The target was a bacterial nucleotide modification associated domain-containing protein.

Target sequence: MTFEMVLKQMQAVHEAKNADYGNSFELAADLLGRPVVEVLLSRMIDKVSRAANLVRSGQAAVADESLADTLLDLANYSVLAMLALRDRGAVEYSR

Starting antibody Fv, numbered sequentially along each chain: VH: EVQLVESGGGLIQPGGSLRLSCVVSGFTISKYSMSWIRQAPGKGLEWVSVIRPKGSTYYADSVKGRFTISRDSSQNTLYLQMNSLRAEDTAVYYCARLLKGEGAWGQGTLVTVSS VL: DIQMTQSPSPLSASVGDRVTITCQASQDIKGELNWYQQKPGKAPKLLIHDKFLLAAGVPSRFSGSGSGTDFTFTISSLQPEDIATYYCQQDDSYPYTFGGGTKVEIK

Structure prediction before any mutation:
């Protein structure tokens, strides 16, 4: 498994999950009266919590498959959060 | 386009066996988790089983030990072997890819377990 | 196993009404919750996945929210084509489990 293969998996999951990602989080943000970035961070906290439980809980092979799925979701939400920040102003990656 | 077609349902007596098939087109089934879900007449949905891309299988407690999920990648076909059938197994059985963002379901096949 | 409890069931509303369905999990599912729509004689259709996300082609009048064990599905303005049974479903852990369903009817 290479870094590039993981990036391809992230893209495949993003495309399969619908071009309406931004609309879904905008709707949730409007309903909650909160910035889109905060809605995304809240969901990312859920994914971290799930990943931690999976590491603690199970047989390695089963936990590893579910953990990988959770980490892919977390990674894609991080990208969406970066896009939300870019829409509010440019953010350069810190070295 | 994605199409899932179940077959193999029918009337069987308690204790009998059936094998359900789901022929898939539009994607390669070995690349995705593939599930069986059932719905008793007039009742809600019950997840039955999954086979994951690497071949791991999981079952609902109600069917564990009696049902076996499998696949044939060369025919792009998912199977459910159902043994020791009981009246409470009576349901429409759906084949599905429960991919987040896209759910793809067949139209179902009816299994009736009755004397 | 994680039990999923839906309410109300059934639910009657008028066209244009805001409809709210709740779903409670027997334990924290970390937002791993989906909503399905099922019309009579048809397979279920995914509307919302991952708590908030609309599936492809699903109108924006549908939304989801919640946290921990308590989740809400909302139709902001009920349309005649929204008459169906709605199911919540957790995919945090096997076995995946569904709520008992909420049948939405027009008054």

All structures and binding outcomes described here were computed, not measured.

## Variant 1: heavy-chain position 58

The short version for heavy-chain tyrosine 58 to phenylalanine: likely no change in predicted binding. Both rings packed against target Val62 from CDR-H2. The tyrosine hydroxyl had no hydrogen bond to the target in this model, which may explain why removing it cost nothing. The starting design was kept.

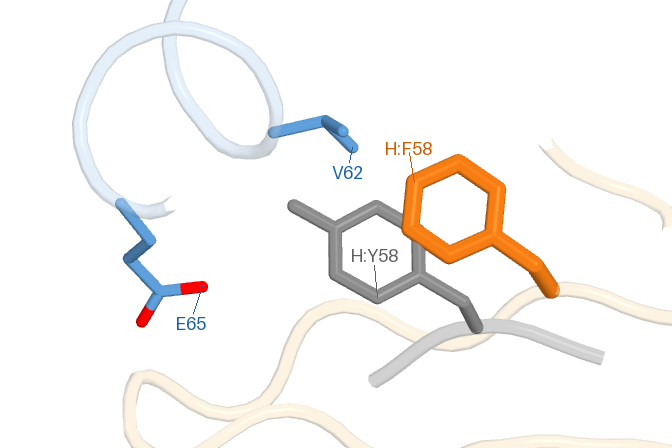
Heavy-chain tyrosine 58 to phenylalanine near target Val62 and Glu65, with the old side chain gray, the new one orange and target residues blue. Dashes in these pictures mark polar contacts in a single prediction; the description keeps to bonds found in a majority of the models.

## Variant 2: light-chain position 30

Changing light-chain lysine 30 to histidine gave a stronger predicted binder. Either CDR-L1 residue packed against target Ser49, Arg50 and Asn53 and made a backbone hydrogen bond with target Arg43. A largely neutral ring may suit these arginines better than a positive lysine. Heavy-chain Ser56 and Tyr58 also gained hydrogen bonds to target Glu65, so the benefit need not have been local. This became the best design so far.

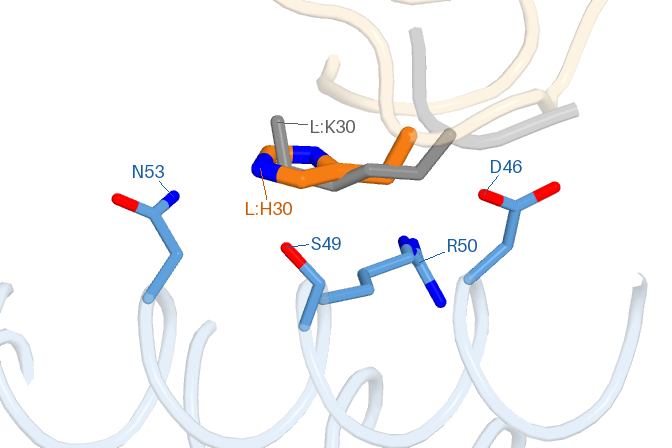
Light-chain lysine 30 to histidine near target Ser49, Arg50 and Asn53.

## Variant 3: light-chain position 30

Binding was predicted to be impaired by light-chain histidine 30 to leucine. Leucine still touched target Ser49 and Arg50 but lost Asn53, and the new heavy-chain hydrogen bonds to target Glu65 disappeared. Neutrality alone was apparently not enough on this polar surface. His30 stayed.

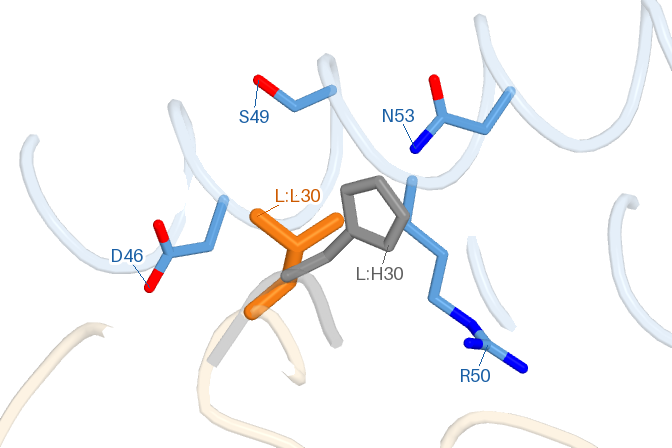
Light-chain histidine 30 to leucine near target Ser49, Arg50 and Asn53.

## Variant 4: heavy-chain position 100

With heavy-chain lysine 100 to glycine, predicted affinity was higher than for the best design so far. This CDR-H3 lysine had formed a salt bridge with target Asp73 at the start, but by now sat close to the like charges of target Arg43 and Lys47. Glycine only grazed target Ala16 and Lys17, while light-chain His49 gained packing and Asp50 a salt bridge with that lysine. Removing bulk and charge plausibly let these neighbours engage. Gly100 was carried forward.

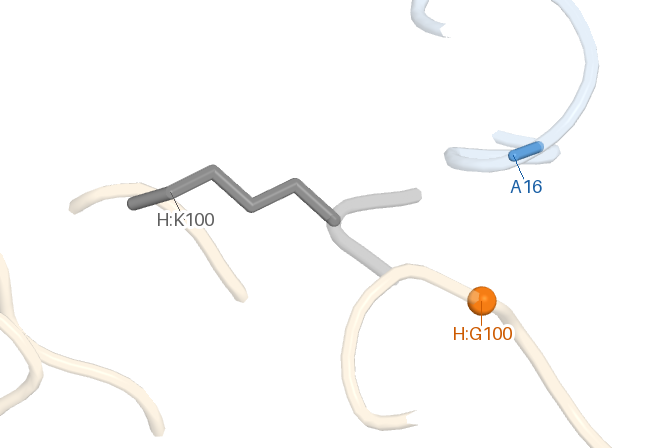
Heavy-chain lysine 100 to glycine near target Ala16, with the old binder laid onto the new pose.

## Variant 5: heavy-chain position 100

The bottom line on heavy-chain glycine 100 to proline was poorer predicted binding. Proline packed against target Lys17, but light-chain Phe52 lost contact with target Ala28 and Tyr77. Its rigid ring may have constrained the loop unfavourably. Glycine remained.

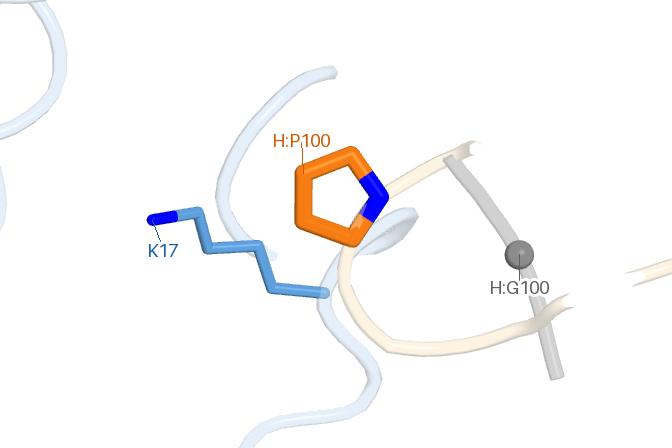
Heavy-chain glycine 100 to proline near target Lys17, with the old binder laid onto the new pose.

## Variant 6: light-chain position 91

The outcome of light-chain aspartate 91 to histidine was a predicted loss of binding. Both CDR-L3 residues merely brushed target Arg50, but the pose shifted, and light-chain His49 and Asp50 lost their hold on target Lys17. The effect seemed indirect, perhaps from accommodating the ring. Asp91 was kept.

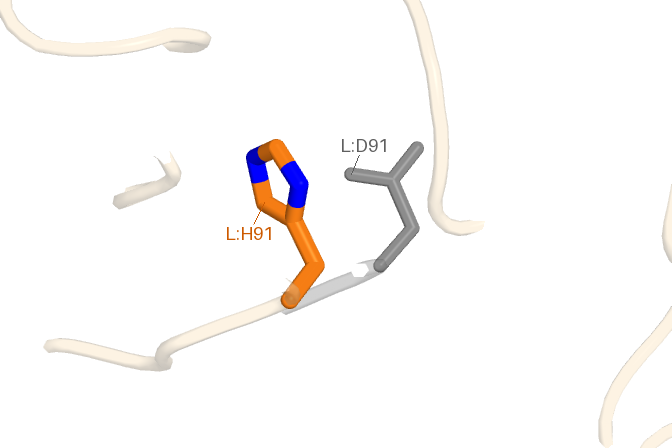
Light-chain aspartate 91 to histidine, with no target residue close enough to draw.

## Variant 7: heavy-chain position 100

In short, heavy-chain glycine 100 to alanine left predicted binding about the same. Alanine made no consistent contact with the target, where glycine had made only glancing ones. The position apparently had room for a methyl group but no use for it. Gly100 stayed.

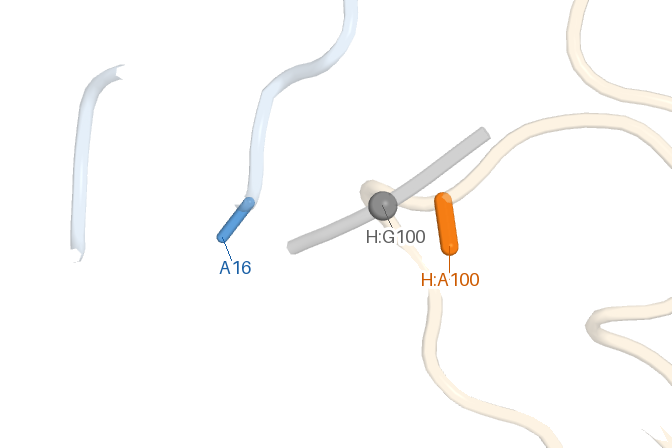
Heavy-chain glycine 100 to alanine near target Ala16.

## Variant 8: light-chain position 55

Swapping light-chain alanine 55 to glutamine made the antibody a stronger binder in the prediction. The CDR-L2 alanine had scarcely reached the target loop of Asn18, Ala19 and Asp20. Glutamine hydrogen-bonded to the backbone of target Lys17, suggesting that its longer, polar side chain bridged a gap that a methyl group could not. This became the best design so far.

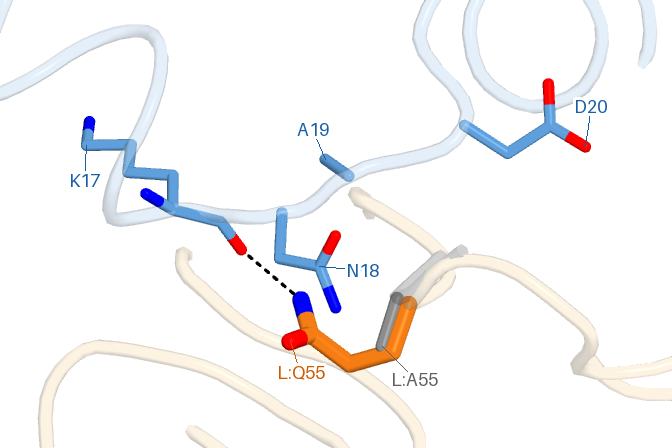
Light-chain alanine 55 to glutamine near target Lys17, Asn18, Ala19 and Asp20.

## Variant 9: light-chain position 91

Modelled binding was essentially unchanged by light-chain aspartate 91 to methionine. Like aspartate, methionine hardly touched target Arg50, although light-chain Asp50 lost its salt bridge with target Lys17. The charge at 91 thus seemed dispensable, and a flexible side chain may fit more easily than histidine's ring. The replacement was not kept.

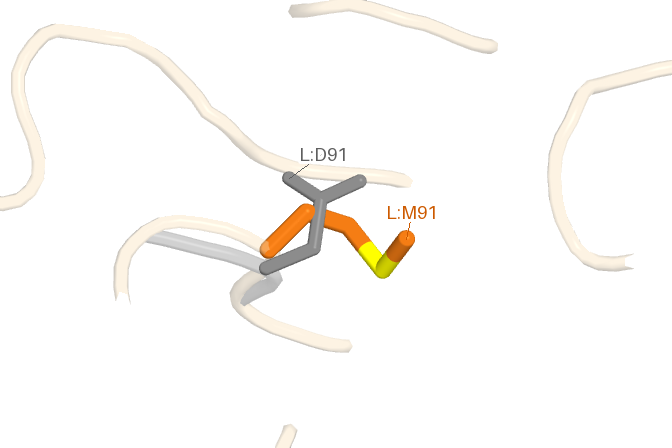
Light-chain aspartate 91 to methionine, with no target residue close enough to draw.

## Variant 10: heavy-chain position 58

For heavy-chain tyrosine 58 to arginine, predicted affinity fell below that of the best design so far. Arginine still packed against target Val62 and exchanged tyrosine's hydrogen bond to target Glu65 for a salt bridge. Heavy-chain Arg52 already paired with that glutamate, so another positive charge may have added too little to offset losing the ring. Tyr58 remained.

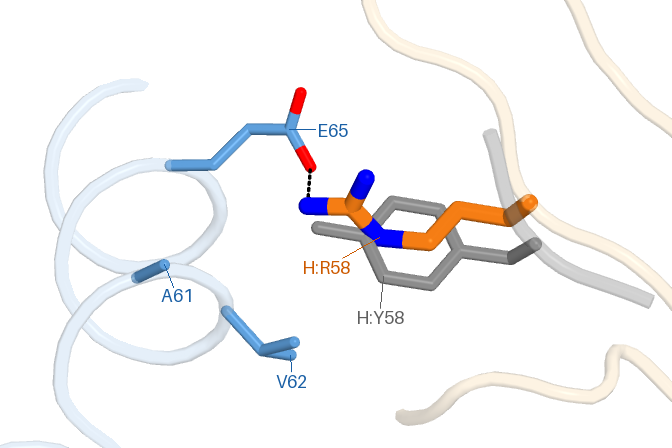
Heavy-chain tyrosine 58 to arginine near target Ala61, Val62 and Glu65.

## Variant 11: heavy-chain position 32

Heavy-chain tyrosine 32 to lysine came down to poorer predicted binding. Both CDR-H1 residues only grazed target Ala16. Farther away, light-chain Phe52 lost target Tyr77 and light-chain Ser63 lost target Leu27, but the local contacts offered no clear explanation. Tyr32 was kept.

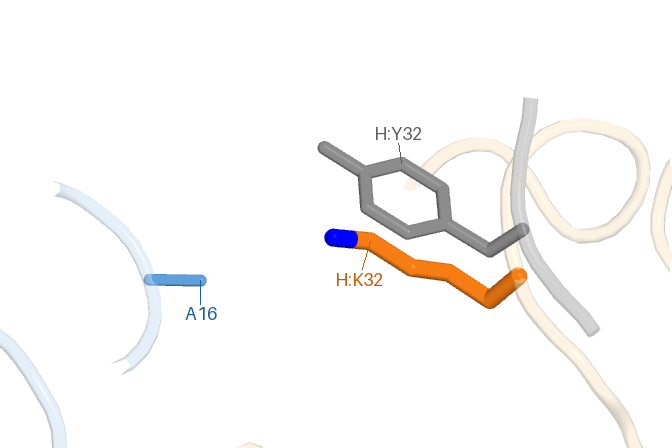
Heavy-chain tyrosine 32 to lysine near target Ala16.

## Variant 12: heavy-chain position 100

The result of heavy-chain glycine 100 to lysine was a large predicted loss of binding. The restored lysine, like glycine, barely met target Ala16 and Lys17, yet light-chain His49 and Asp50 lost their contacts with Lys17. This mirrored variant 4 and supported the inference that a long, positive side chain here disturbs its neighbours. Glycine stayed.

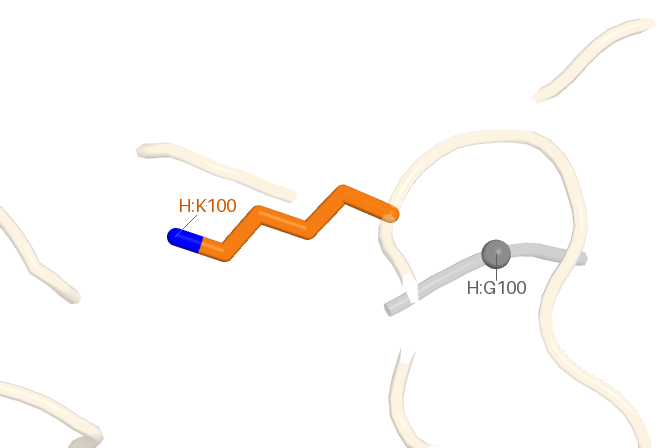
Heavy-chain glycine 100 to lysine, with the old binder laid onto the new pose and no target residue close enough to draw.

## Variant 13: heavy-chain position 52

The short version for heavy-chain arginine 52 to phenylalanine: much worse predicted binding. The CDR-H2 arginine had formed salt bridges with target Glu65 and Asp69. Phenylalanine packed against target Val62 and Glu65 but could not pair with either charge, and heavy-chain Ser56 and Tyr58 lost their hydrogen bonds to Glu65. Arg52 appeared to anchor this polar network and was retained.

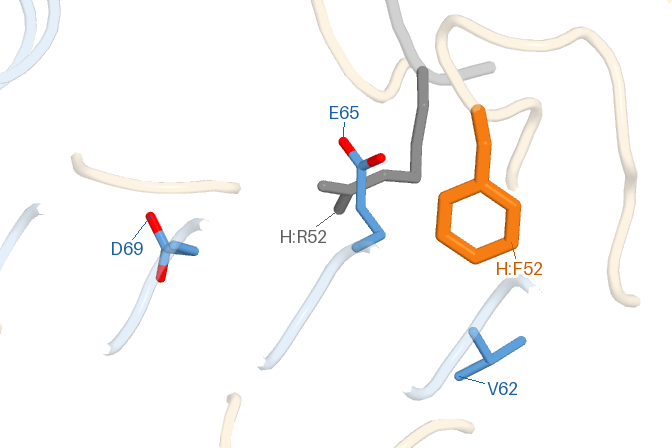
Heavy-chain arginine 52 to phenylalanine near target Val62, Glu65 and Asp69.

## Variant 14: light-chain position 30

Changing light-chain histidine 30 to aspartate left a weaker predicted binder. Aspartate kept the backbone hydrogen bond with target Arg43 and the packing against Arg50, but formed no salt bridge and lost target Ser49 and Asn53. Histidine's reach seemed more useful than a negative charge, so it stayed.

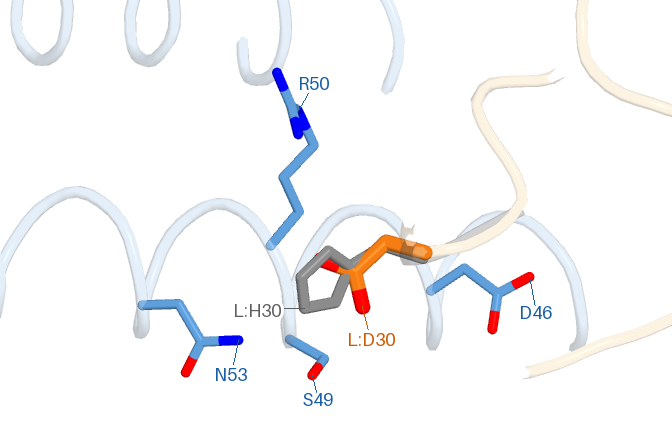
Light-chain histidine 30 to aspartate near target Asp46, Ser49, Arg50 and Asn53.

## Variant 15: light-chain position 32

In the model, light-chain glutamate 32 to tyrosine impaired binding. The CDR-L1 glutamate had made salt bridges with target Arg43 and Lys47, despite lying near the like charge of target Asp73. Tyrosine hydrogen-bonded to Lys47 and Asp73 and still packed against target Arg50, which apparently did not repay the lost charge pairing. Glu32 was kept.

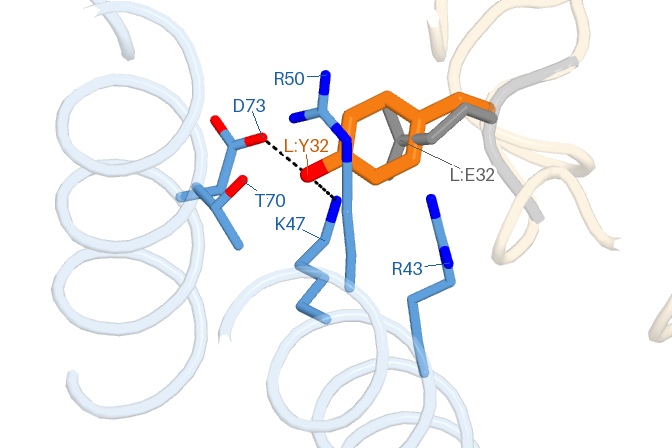
Light-chain glutamate 32 to tyrosine near target Arg43, Lys47, Arg50 and Asp73.

## Variant 16: light-chain position 92

With light-chain aspartate 92 to leucine, predicted affinity was far lower than for the best design so far. The backbone hydrogen bond with target Arg50 survived, but the CDR-L3 salt bridge to that arginine gave way to simple packing. Since the side chains are similar in shape, the missing charge was the likely cause. Asp92 remained.

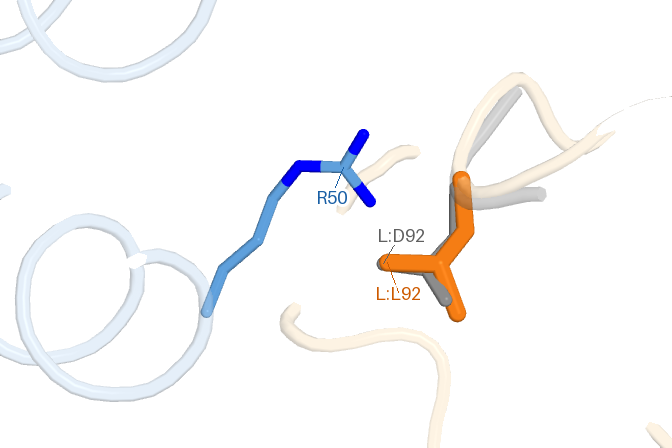
Light-chain aspartate 92 to leucine near target Arg50.

## Variant 17: light-chain position 94

The bottom line on light-chain tyrosine 94 to arginine was much poorer predicted binding. The CDR-L3 tyrosine had packed against target Val62, whereas arginine formed a salt bridge with target Asp64. Heavy-chain Tyr58 also lost Val62, and both it and heavy-chain Ser56 lost their hydrogen bonds to target Glu65. The new charge pair seemingly came at the expense of a patch shared by both chains. Tyr94 stayed.

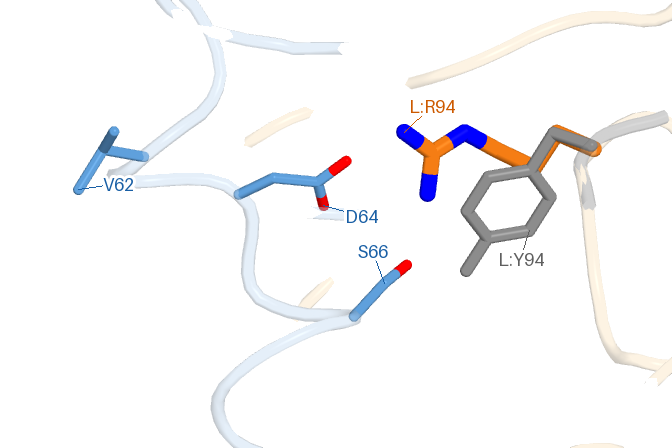
Light-chain tyrosine 94 to arginine near target Val62, Asp64 and Ser66.

## Variant 18: light-chain position 32

The outcome of light-chain glutamate 32 to glutamine was a predicted drop in binding. Glutamine still packed against target Arg50 and reached Arg43 and Lys47, but through hydrogen bonds instead of salt bridges. With size nearly unchanged, this pointed to the value of the negative charge, even beside target Asp73. Glu32 was retained.

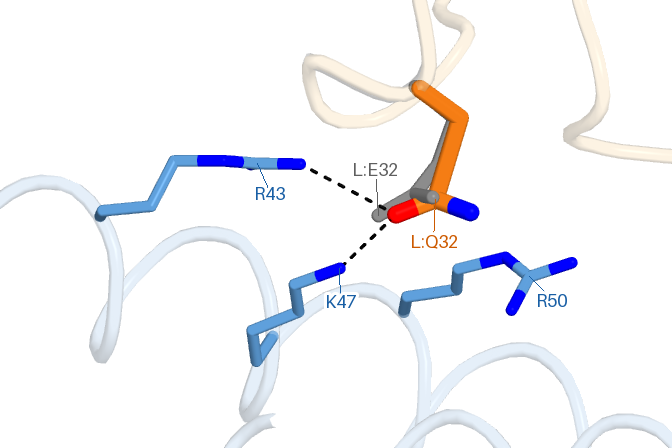
Light-chain glutamate 32 to glutamine near target Arg43, Lys47 and Arg50.

## The final design

The best design overall was variant 8, combining light-chain lysine 30 to histidine, heavy-chain lysine 100 to glycine and light-chain alanine 55 to glutamine. It was predicted to bind far better than the start, with a confidently modelled interface.

Final sequence: VH: EVQLVESGGGLIQPGGSLRLSCVVSGFTISKYSMSWIRQAPGKGLEWVSVIRPKGSTYYADSVKGRFTISRDSSQNTLYLQMNSLRAEDTAVYYCARLLGGEGAWGQGTLVTVSS VL: DIQMTQSPSPLSASVGDRVTITCQASQDIHGELNWYQQKPGKAPKLLIHDKFLLQAGVPSRFSGSGSGTDFTFTISSLQPEDIATYYCQQDDSYPYTFGGGTKVEIK

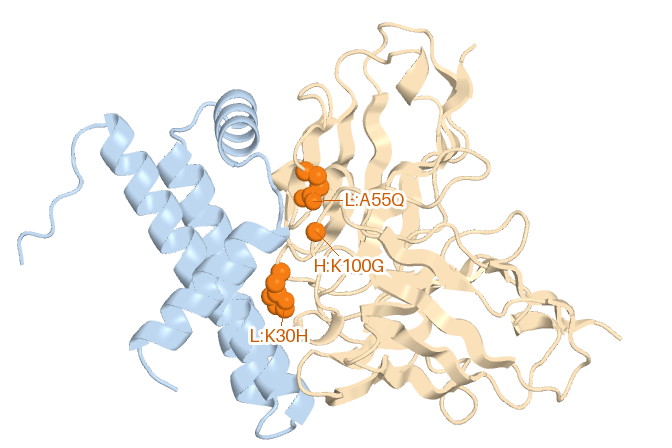
The whole final complex, with the target pale blue, the binder pale orange and side chains that differ from the start as orange spheres.

## What the predictions favored

The predictions favored opposite charges facing the target's charged patches. Target Arg43, Lys47 and Arg50 called for acidic side chains at light-chain 32 and 92, while target Glu65 and Asp69 called for arginine at heavy-chain 52. Aromatic rings at heavy-chain 58 and light-chain 94 suited target Val62. Light-chain Asp50, also paired with the basic patch, and Phe52, packed against target Phe25, Ala28, Val39 and Tyr77, contributed in the model but were never varied.

Around these anchors, the predictions preferred histidine at light-chain 30 against target Ser49, Arg50 and Asn53, glutamine at light-chain 55 to reach the backbone of target Lys17, and glycine or alanine at heavy-chain 100. They argued against lysine or proline at heavy-chain 100, lysine at heavy-chain 32, histidine at light-chain 91, neutralizing the charged anchors, and trading a ring on target Val62 for a new salt bridge.